# Recognising a helical surface on a MIP18 family-like domain

A surface that mixes hydrocarbon with charge asks two things of a binder: to cover the apolar side chains closely, and to compensate any polar group it deprives of water. The target here, a MIP18 family-like domain-containing protein from Schistosomatidae, poses this problem with helices bearing leucine, methionine and alanine alongside glutamine, arginine and lysine, and with glutamates in nearby loops.

Target sequence: MLENLNPTLHAPTKPRLNKPSVNLNDFNWDGEREPINAAEIFDHIRDIQDPEHPHSLEVLGVLNDEWIHVNDEESWVCVEYSPTIPGCSMATLIGLAIKVKLIRSLPRRFKIEVKVKPGTHDTEDDINKQLADKERVAAALENPALVKLVNNCLTVPSD

Starting design, a 65-residue minibinder: SEEEMRRYHRDASAEVAHASKMSEKFEIFRRNLEKHGLAYLGPGPLDFLIAFAMFMAEFERRRRQ

Computed backbone of the complex, before any changes:
Amino acid sequence: MLENLNPTLHAPTKPRLNKPSVNLNDFNWDGEREPINAAEIFDHIRDIQDPEHPHSLEVLGVLNDEWIHVNDEESWVCVEYSPTIPGCSMATLIGLAIKVKLIRSLPRRFKIEVKVKPGTHDTEDDINKQLADKERVAAALENPALVKLVNNCLTVPSD
Amino acid sequence: SEEEMRRYHRDASAEVAHASKMSEKFEIFRRNLEKHGLAYLGPGPLDFLIAFAMFMAEFERRRRQ
């Protein structure tokens, strides 16, 4: 069984009012449009629910705001995530859920990459190859059964 | 391979009915596909996930009959 029976839990970060822990590209004090930064990306995805455990991806250490890379001028974001164990059987679903959440949350101009953090999963190369294939991901998301699985991960108890 | 599909579906459905976790259901699905010789020629991780999702949708549909 490829289930992490005793996942390590990380102290959840309280909602941030103005604390991006990651970068110096905060433009909202002087920008006409407010640039999207890593802290905003993290806020969109931190509450995604793990498909196996009754915890968010933030609490399980699957997501960390330091692993989010944003270039607002190029309309590009890359999120790396770390499954709780190298043999996690749900790693692909987790990556797809992150990608779908960002597709639904960000302006259409954004190019979204979601990758398994290097060295954290036994089949990371295969997962990354398929998640990067925009046409294959788009075709997969036309499948109602798959969308239902993804939506279950995206259903949070509150805002 | 019609008989194998019936055995596969019966075996997988019976085991899945007793599983409570998504990863456990996915592993049951994967193991039964490997037993019937379908996985090694098969698609990558996203394709397996699609096939699993479709299996689960059919499993739930049949339980309602």

All structures and outcomes here are computed predictions, with no binding measurements behind them.

The binder's helix 4 supplies most of the starting contacts. Its Pro45, Leu46, Leu49, Ile50, Phe52, Ala53 and Met54 lie against the target, while Asp47 and Glu60 form salt bridges. Helix 2 contributes Met22, Ser23 and Phe26. Each variant is built on the running best, initially this design, and compared with it. Mutations always refer to the binder.

## Helix 3 and the start of helix 4

Y40H leaves the modelled interface essentially unchanged. Position 40 lies in helix 3, where neither tyrosine nor the smaller histidine keeps a steady contact with the target. The starting design remains the running best.

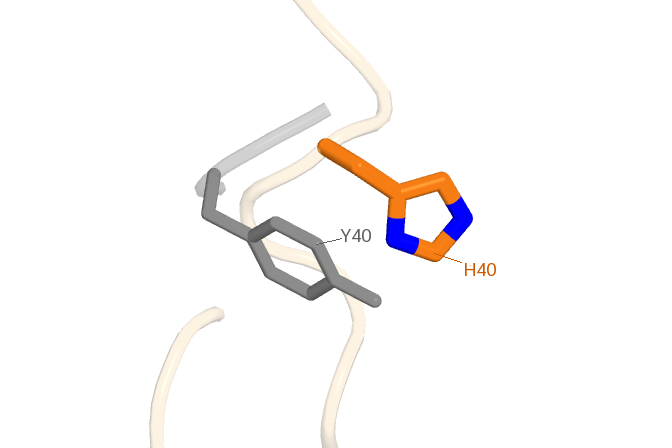
Y40H, with no target residue close enough to draw; in close-ups the old side chain is gray, the new one orange and target residues blue. Dashes in these pictures mark polar contacts in a single prediction; the text counts only contacts that most of the models share.

With L46R, the modelled interface deteriorates sharply. Leu46, near the start of helix 4, nestles among the target's Gln130, Arg136, Val137 and Ala140, and its backbone hydrogen-bonds to Gln130. The arginine variant cannot be placed reliably on the target. A likely reason is that it brings a long, positively charged side chain into a largely apolar pocket beside another arginine.

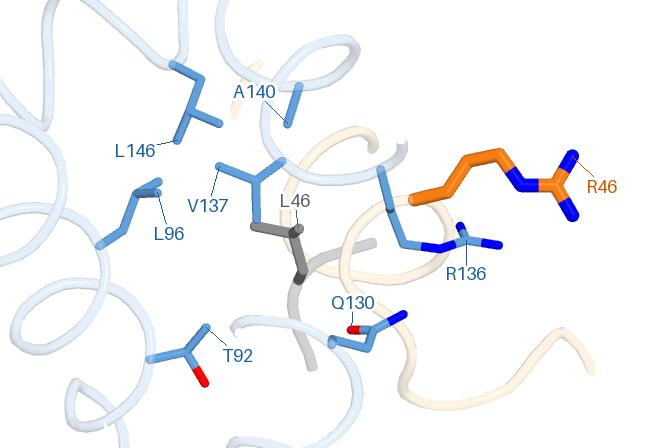
L46R laid onto the earlier design's pose, with target residues including Gln130, Arg136, Val137 and Ala140.

L46S also causes a large deterioration, and the predicted binding mode becomes uncertain. Serine could still offer a backbone hydrogen bond, but it is too short and polar to replace leucine against the target's Val137 and Ala140. Together, the two substitutions suggest that this pocket calls for hydrocarbon bulk.

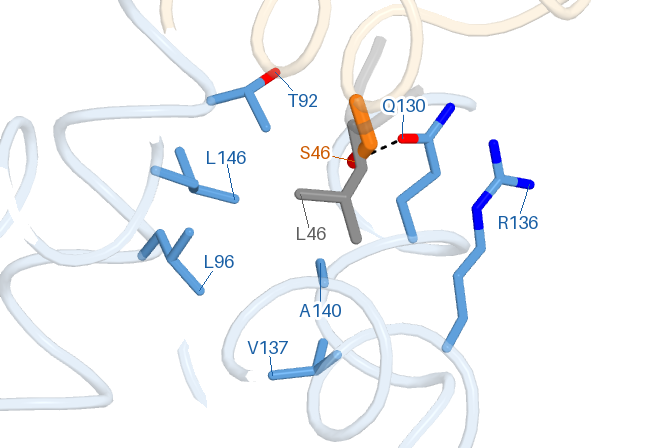
L46S with target residues including Leu96, Gln130, Val137 and Ala140.

For G44Q+L46S, the modelled interface again deteriorates severely. Gly44, in the loop before helix 4, only grazes the target's Gln130, and the variant has no dependable pose in which to examine its replacement. L46S is already damaging by itself, so the result shows only that glutamine does not rescue it. Gly44 and Leu46 are retained.

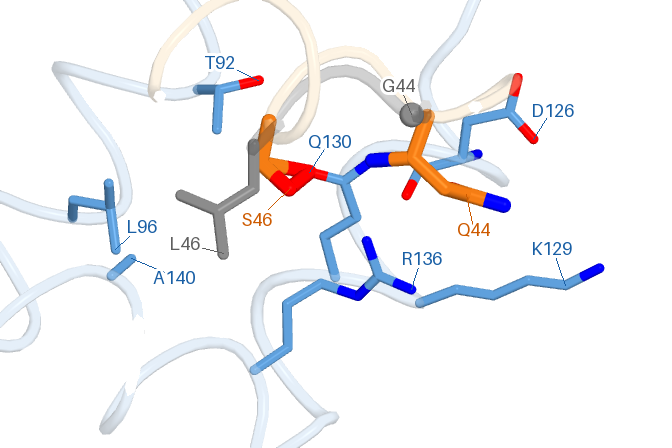
G44Q+L46S with target residues including Asp126, Lys129, Gln130 and Arg136.

## The contact face of helices 2 and 4

S23K+L49A makes the modelled interface much worse. In the running best, Ser23 hydrogen-bonds to the target's Glu52, and Leu49 rests on its Thr92, Leu93 and Leu146. No well-defined complex emerges for the variant. Lysine might suit a glutamate in charge yet be too long for serine's place, while alanine gives up most of leucine's apolar surface. Either could be responsible.

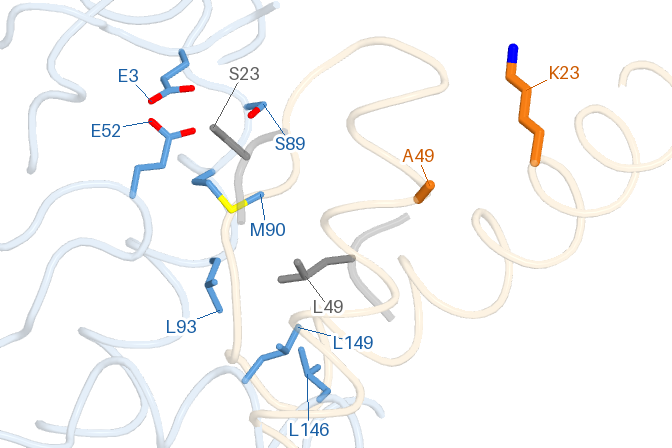
S23K+L49A laid onto the earlier design's pose, with target residues including Glu52, Leu93 and Leu146.

A steep deterioration follows E24K+A53L. Glu24, in helix 2, has no lasting target contact, whereas the methyl group of Ala53 sits against the target's Ala145, Leu146 and Leu149. The variant's placement is uncertain. Leucine may crowd a close fit, but this pairing cannot separate that effect from the charge reversal at position 24.

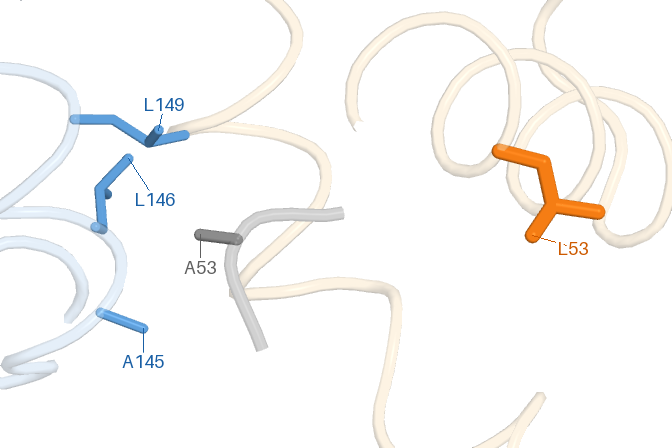
A53L laid onto the earlier design's pose, with the target's Ala145, Leu146 and Leu149.

The modelled interface deteriorates with M22F. Met22 touches the target's Met90, and phenylalanine keeps that contact while also reaching Pro51, Leu93 and Leu149. The wider reach does not explain the decline, although a rigid ring may adapt less well than flexible methionine. Touching more of the target is no guarantee of a better fit, and Met22 stays.

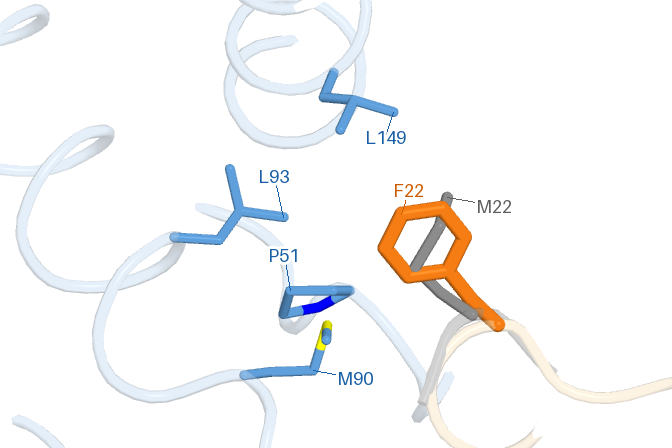
M22F with the target's Pro51, Met90, Leu93 and Leu149.

On its own, A53L worsens the modelled interface, though less than it does alongside E24K. Leucine meets the same target residues as alanine, Ala145, Leu146 and Leu149, but other contacts shift. Binder Leu46 leaves the target's Ala140 and gains Thr92, which binder Leu49 loses. Binder Ile50 and Glu27 pick up the target's Leu146 and Leu2, respectively. The pattern suggests that the extra bulk nudges helix 4 out of its preferred seat.

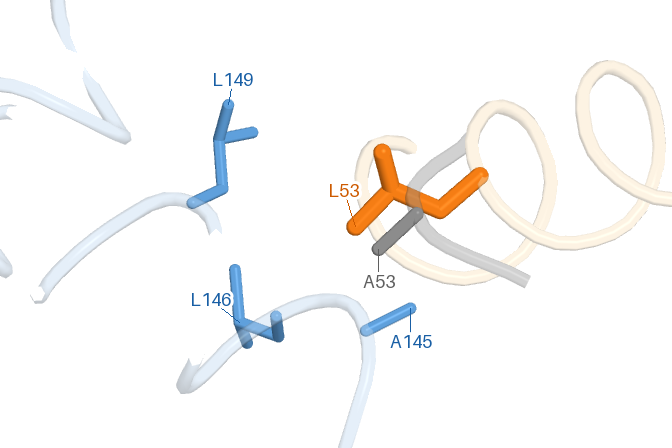
A53L with the target's Ala145, Leu146 and Leu149.

With P43A, the modelled interface improves, and this variant becomes the running best. Neither proline nor alanine at this position in helix 3 engages the target steadily. The one new approach, binder Arg64 to target Lys148, brings like charges together and does not account for the gain. Alanine restores a backbone NH and removes proline's ring constraint, which may help the binder position helix 4.

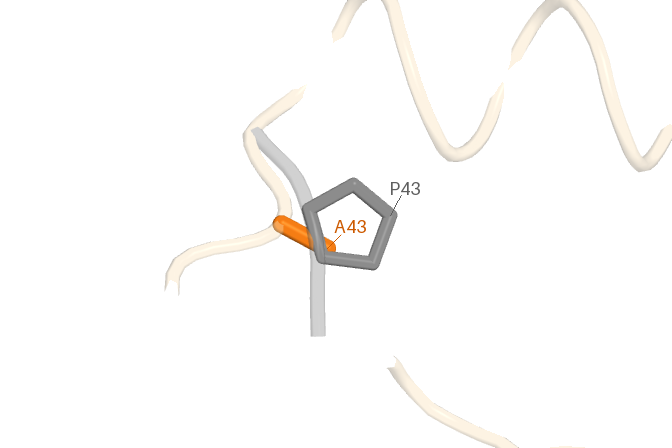
P43A, with no target residue near enough to be shown.

F26M makes no appreciable difference to the modelled interface. Methionine covers the target's Ser89 and Met90 just as phenylalanine does, suggesting that this patch needs apolar cover without requiring an aromatic ring. The running best keeps Phe26.

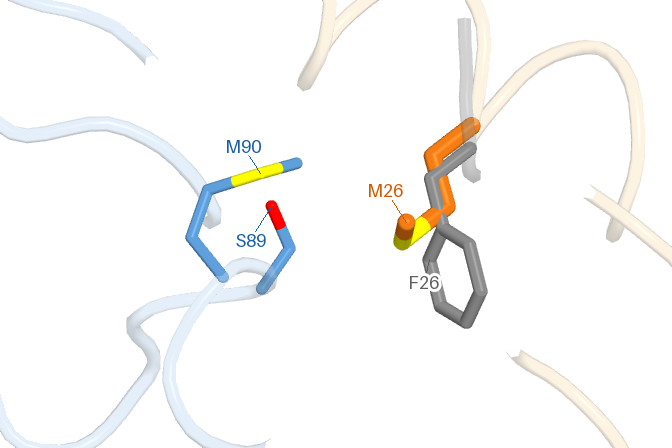
F26M with the target's Ser89 and Met90.

Under L49Y+M54N, the modelled interface deteriorates badly. Leu49 normally lies by the target's Thr92 and Leu93, and Met54 leans on its Asn143, but the variant finds no convincing pose. Tyrosine adds bulk and a hydroxyl in a mostly apolar setting, while asparagine shortens position 54 and makes it polar. Their individual effects remain unresolved.

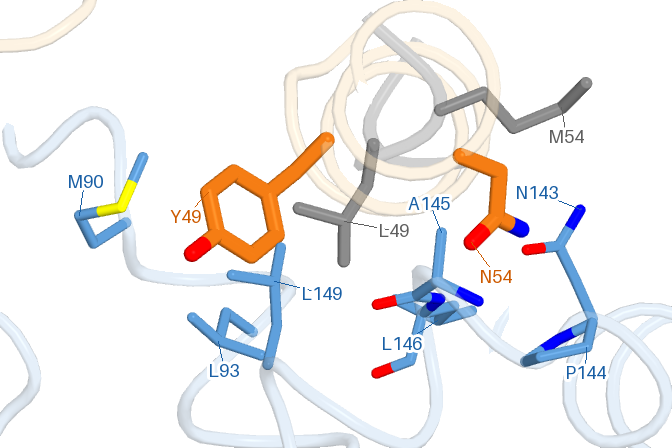
L49Y+M54N laid onto the earlier design's pose, with target residues including Leu93, Asn143 and Leu146.

S23K+A53F likewise brings a large deterioration. Ser23 in the running best hydrogen-bonds to the target's Glu52 through both side chain and backbone, and Ala53 remains against the target's Ala145, Leu146 and Leu149. The variant's contacts cannot be assigned with confidence. Crowding by phenylalanine would agree with the A53L result, but lysine may contribute too.

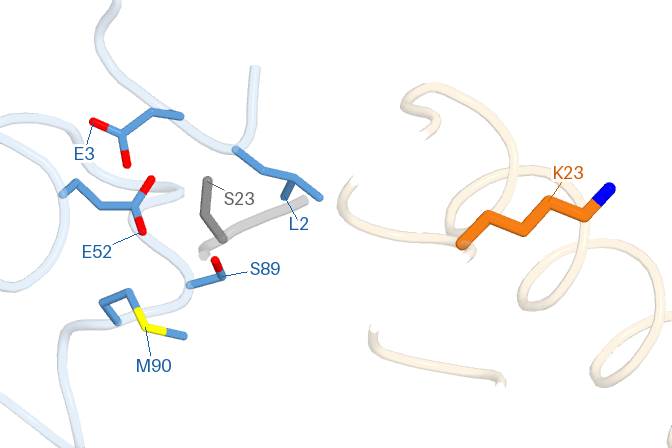
S23K laid onto the earlier design's pose, with target residues including Glu3, Glu52 and Ser89.

## The charged rim and the supporting helices

D47R causes the modelled interface to deteriorate. Asp47 in helix 4 forms a salt bridge with the target's Arg136 and a hydrogen bond with its Gln130. Arginine loses both and merely brushes Gln130. Elsewhere, binder Ile50 gains the target's Asn143, and binder Arg64 moves away from the target's Lys148. These shifts apparently cannot offset exchanging a complementary charge for a repulsive one, so Asp47 stays.

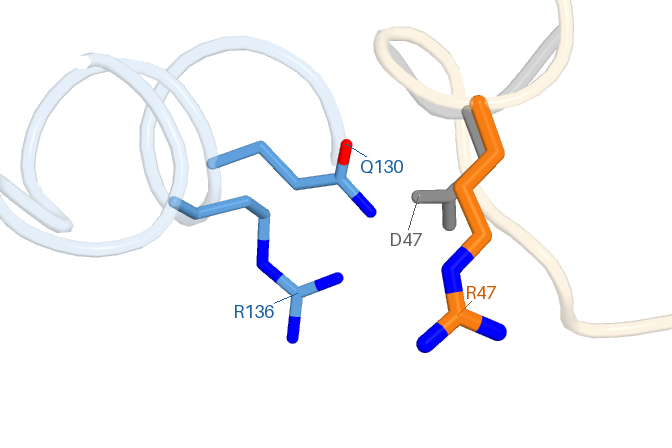
D47R with the target's Gln130 and Arg136.

The modelled interface improves with Y8M+K21R, and both mutations enter the running best. Position 8, in helix 1, has no steady target contact before or after. In the loop preceding helix 2, Lys21 only skims the target's Glu52, whereas Arg21 forms a salt bridge with the target's Glu3 and lies against its Leu5. Arginine's reach and broad guanidinium group offer a plausible explanation, though neither mutation is tested alone.

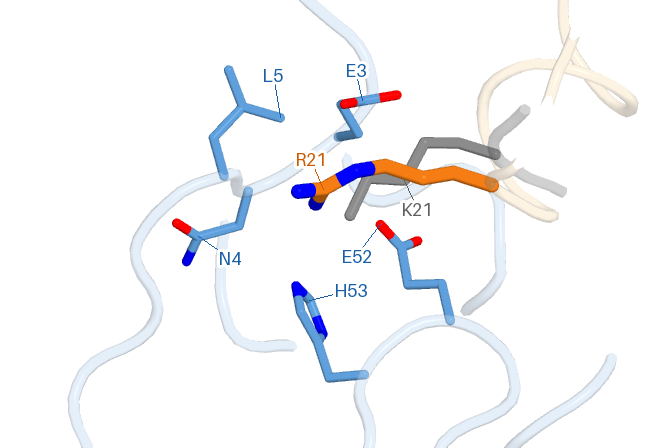
K21R with target residues including Glu3, Leu5 and Glu52.

After E4R, the modelled interface deteriorates drastically. Glu4, in helix 1, makes no persistent contact with the target, yet the variant has no reliable pose. The contacts give no explanation. An acidic residue near a helix's amino terminus often stabilises it, so reversing the charge could affect the binder's own structure. The mutation is not kept.

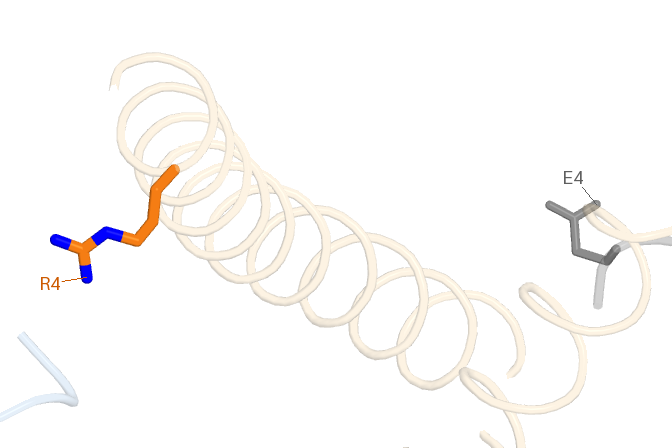
E4R laid onto the earlier design's pose, with no target residue within drawing distance.

F29V+Y40H improves the modelled interface and becomes the running best. Neither position, in helices 2 and 3 respectively, contacts the target steadily in either form, so any benefit is presumably indirect, perhaps through the binder's internal packing. Y40H alone is neutral in the starting design, but the background now differs, and the gain cannot be assigned to F29V alone.

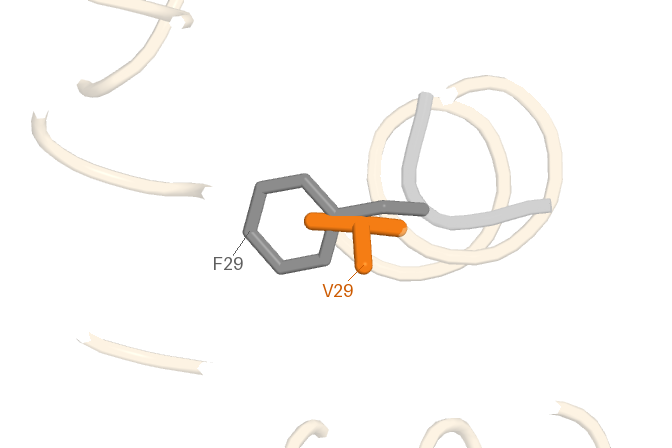
F29V, with no target residue close enough to appear.

## Helices 2 and 4 and their margins

With F26M+R63K, the modelled interface holds level. Met26 again preserves the contacts with the target's Ser89 and Met90, while position 63 in helix 4 keeps its positive charge and has no steady partner on the target. Binder Met22 gains the target's Pro51 and Leu149, and binder Leu49 its Leu146, with no net benefit. Neither mutation is carried forward.

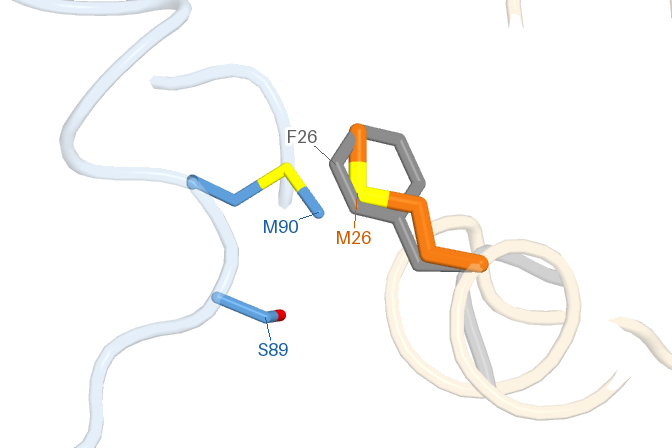
F26M beside the target's Ser89 and Met90.

E27F has little effect on the modelled interface. Glu27 in helix 2 makes only glancing contact with the target's Met1, whereas phenylalanine settles against it. Aromatic rings pair well with methionine, but a chain terminus is often mobile and may offer little firm support. The running best is unchanged.

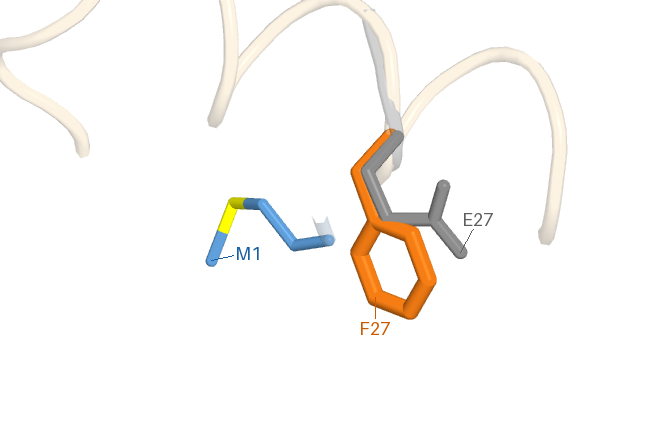
E27F with the target's Met1.

For F52I+A53W, the deterioration in the modelled interface is large. Phe52 rests on the target's Leu149, and Ala53 fits against its Ala145, Leu146 and Leu149, an arrangement the variant does not reproduce with any certainty. Tryptophan probably overfills a space where even leucine is unfavorable, although losing the ring at position 52 may also matter. Both original residues stay.

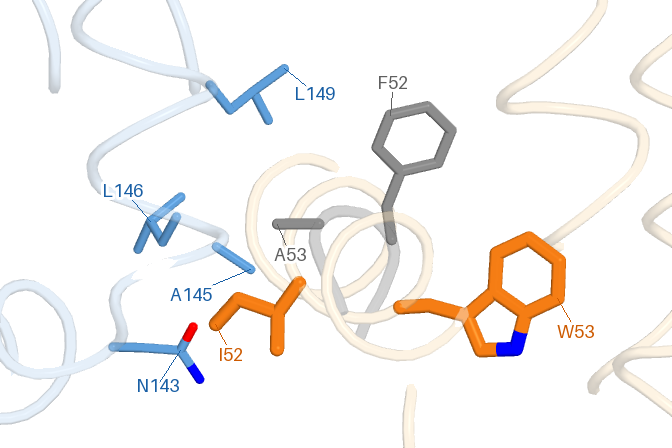
F52I+A53W laid onto the earlier design's pose, with the target's Asn143, Ala145, Leu146 and Leu149.

## The interface as a whole

The best design overall carries Y8M+K21R+F29V+Y40H+P43A. Its modelled interface is greatly improved over the start and is predicted with confidence. Of the changed residues, only Arg21 contacts the target steadily.

Final design: SEEEMRRMHRDASAEVAHASRMSEKFEIVRRNLEKHGLAHLGAGPLDFLIAFAMFMAEFERRRRQ

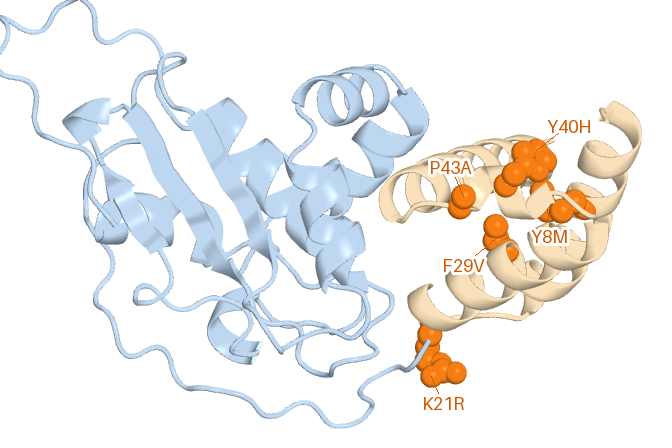
The final complex, with the target pale blue, the binder pale orange and side chains that differ from the start as orange spheres.

The predictions favor a closely fitted, largely apolar face on the binder's helix 4. Position 46 calls for a hydrophobic side chain such as leucine in the pocket formed by the target's Leu96, Gln130, Arg136, Val137 and Ala140. Position 53 favors small alanine against the target's Ala145, Leu146 and Leu149. Binder Leu49 and Phe52 appear worth keeping, though they are changed only in combinations, as is Met54. Pro45 and Ile50 complete this face but are untested. On helix 2, methionine is preferred to phenylalanine at position 22, while either serves at 26.

Around this face, the predictions favor complementary polar groups: binder Asp47 opposite target Arg136 and, less firmly established, binder Arg21 opposite target Glu3 and binder Ser23 hydrogen-bonded to target Glu3 and Glu52. Binder Glu60 maintains an untested salt bridge with target Lys148. The changes to avoid are charged or small polar residues at 46, added bulk at 53, arginine at 47 or 4, and possibly lysine at 23. Beyond that, the predictions favor keeping the central contacts intact while refining the rim and the binder's supporting structure, where a mutation can matter without touching the target.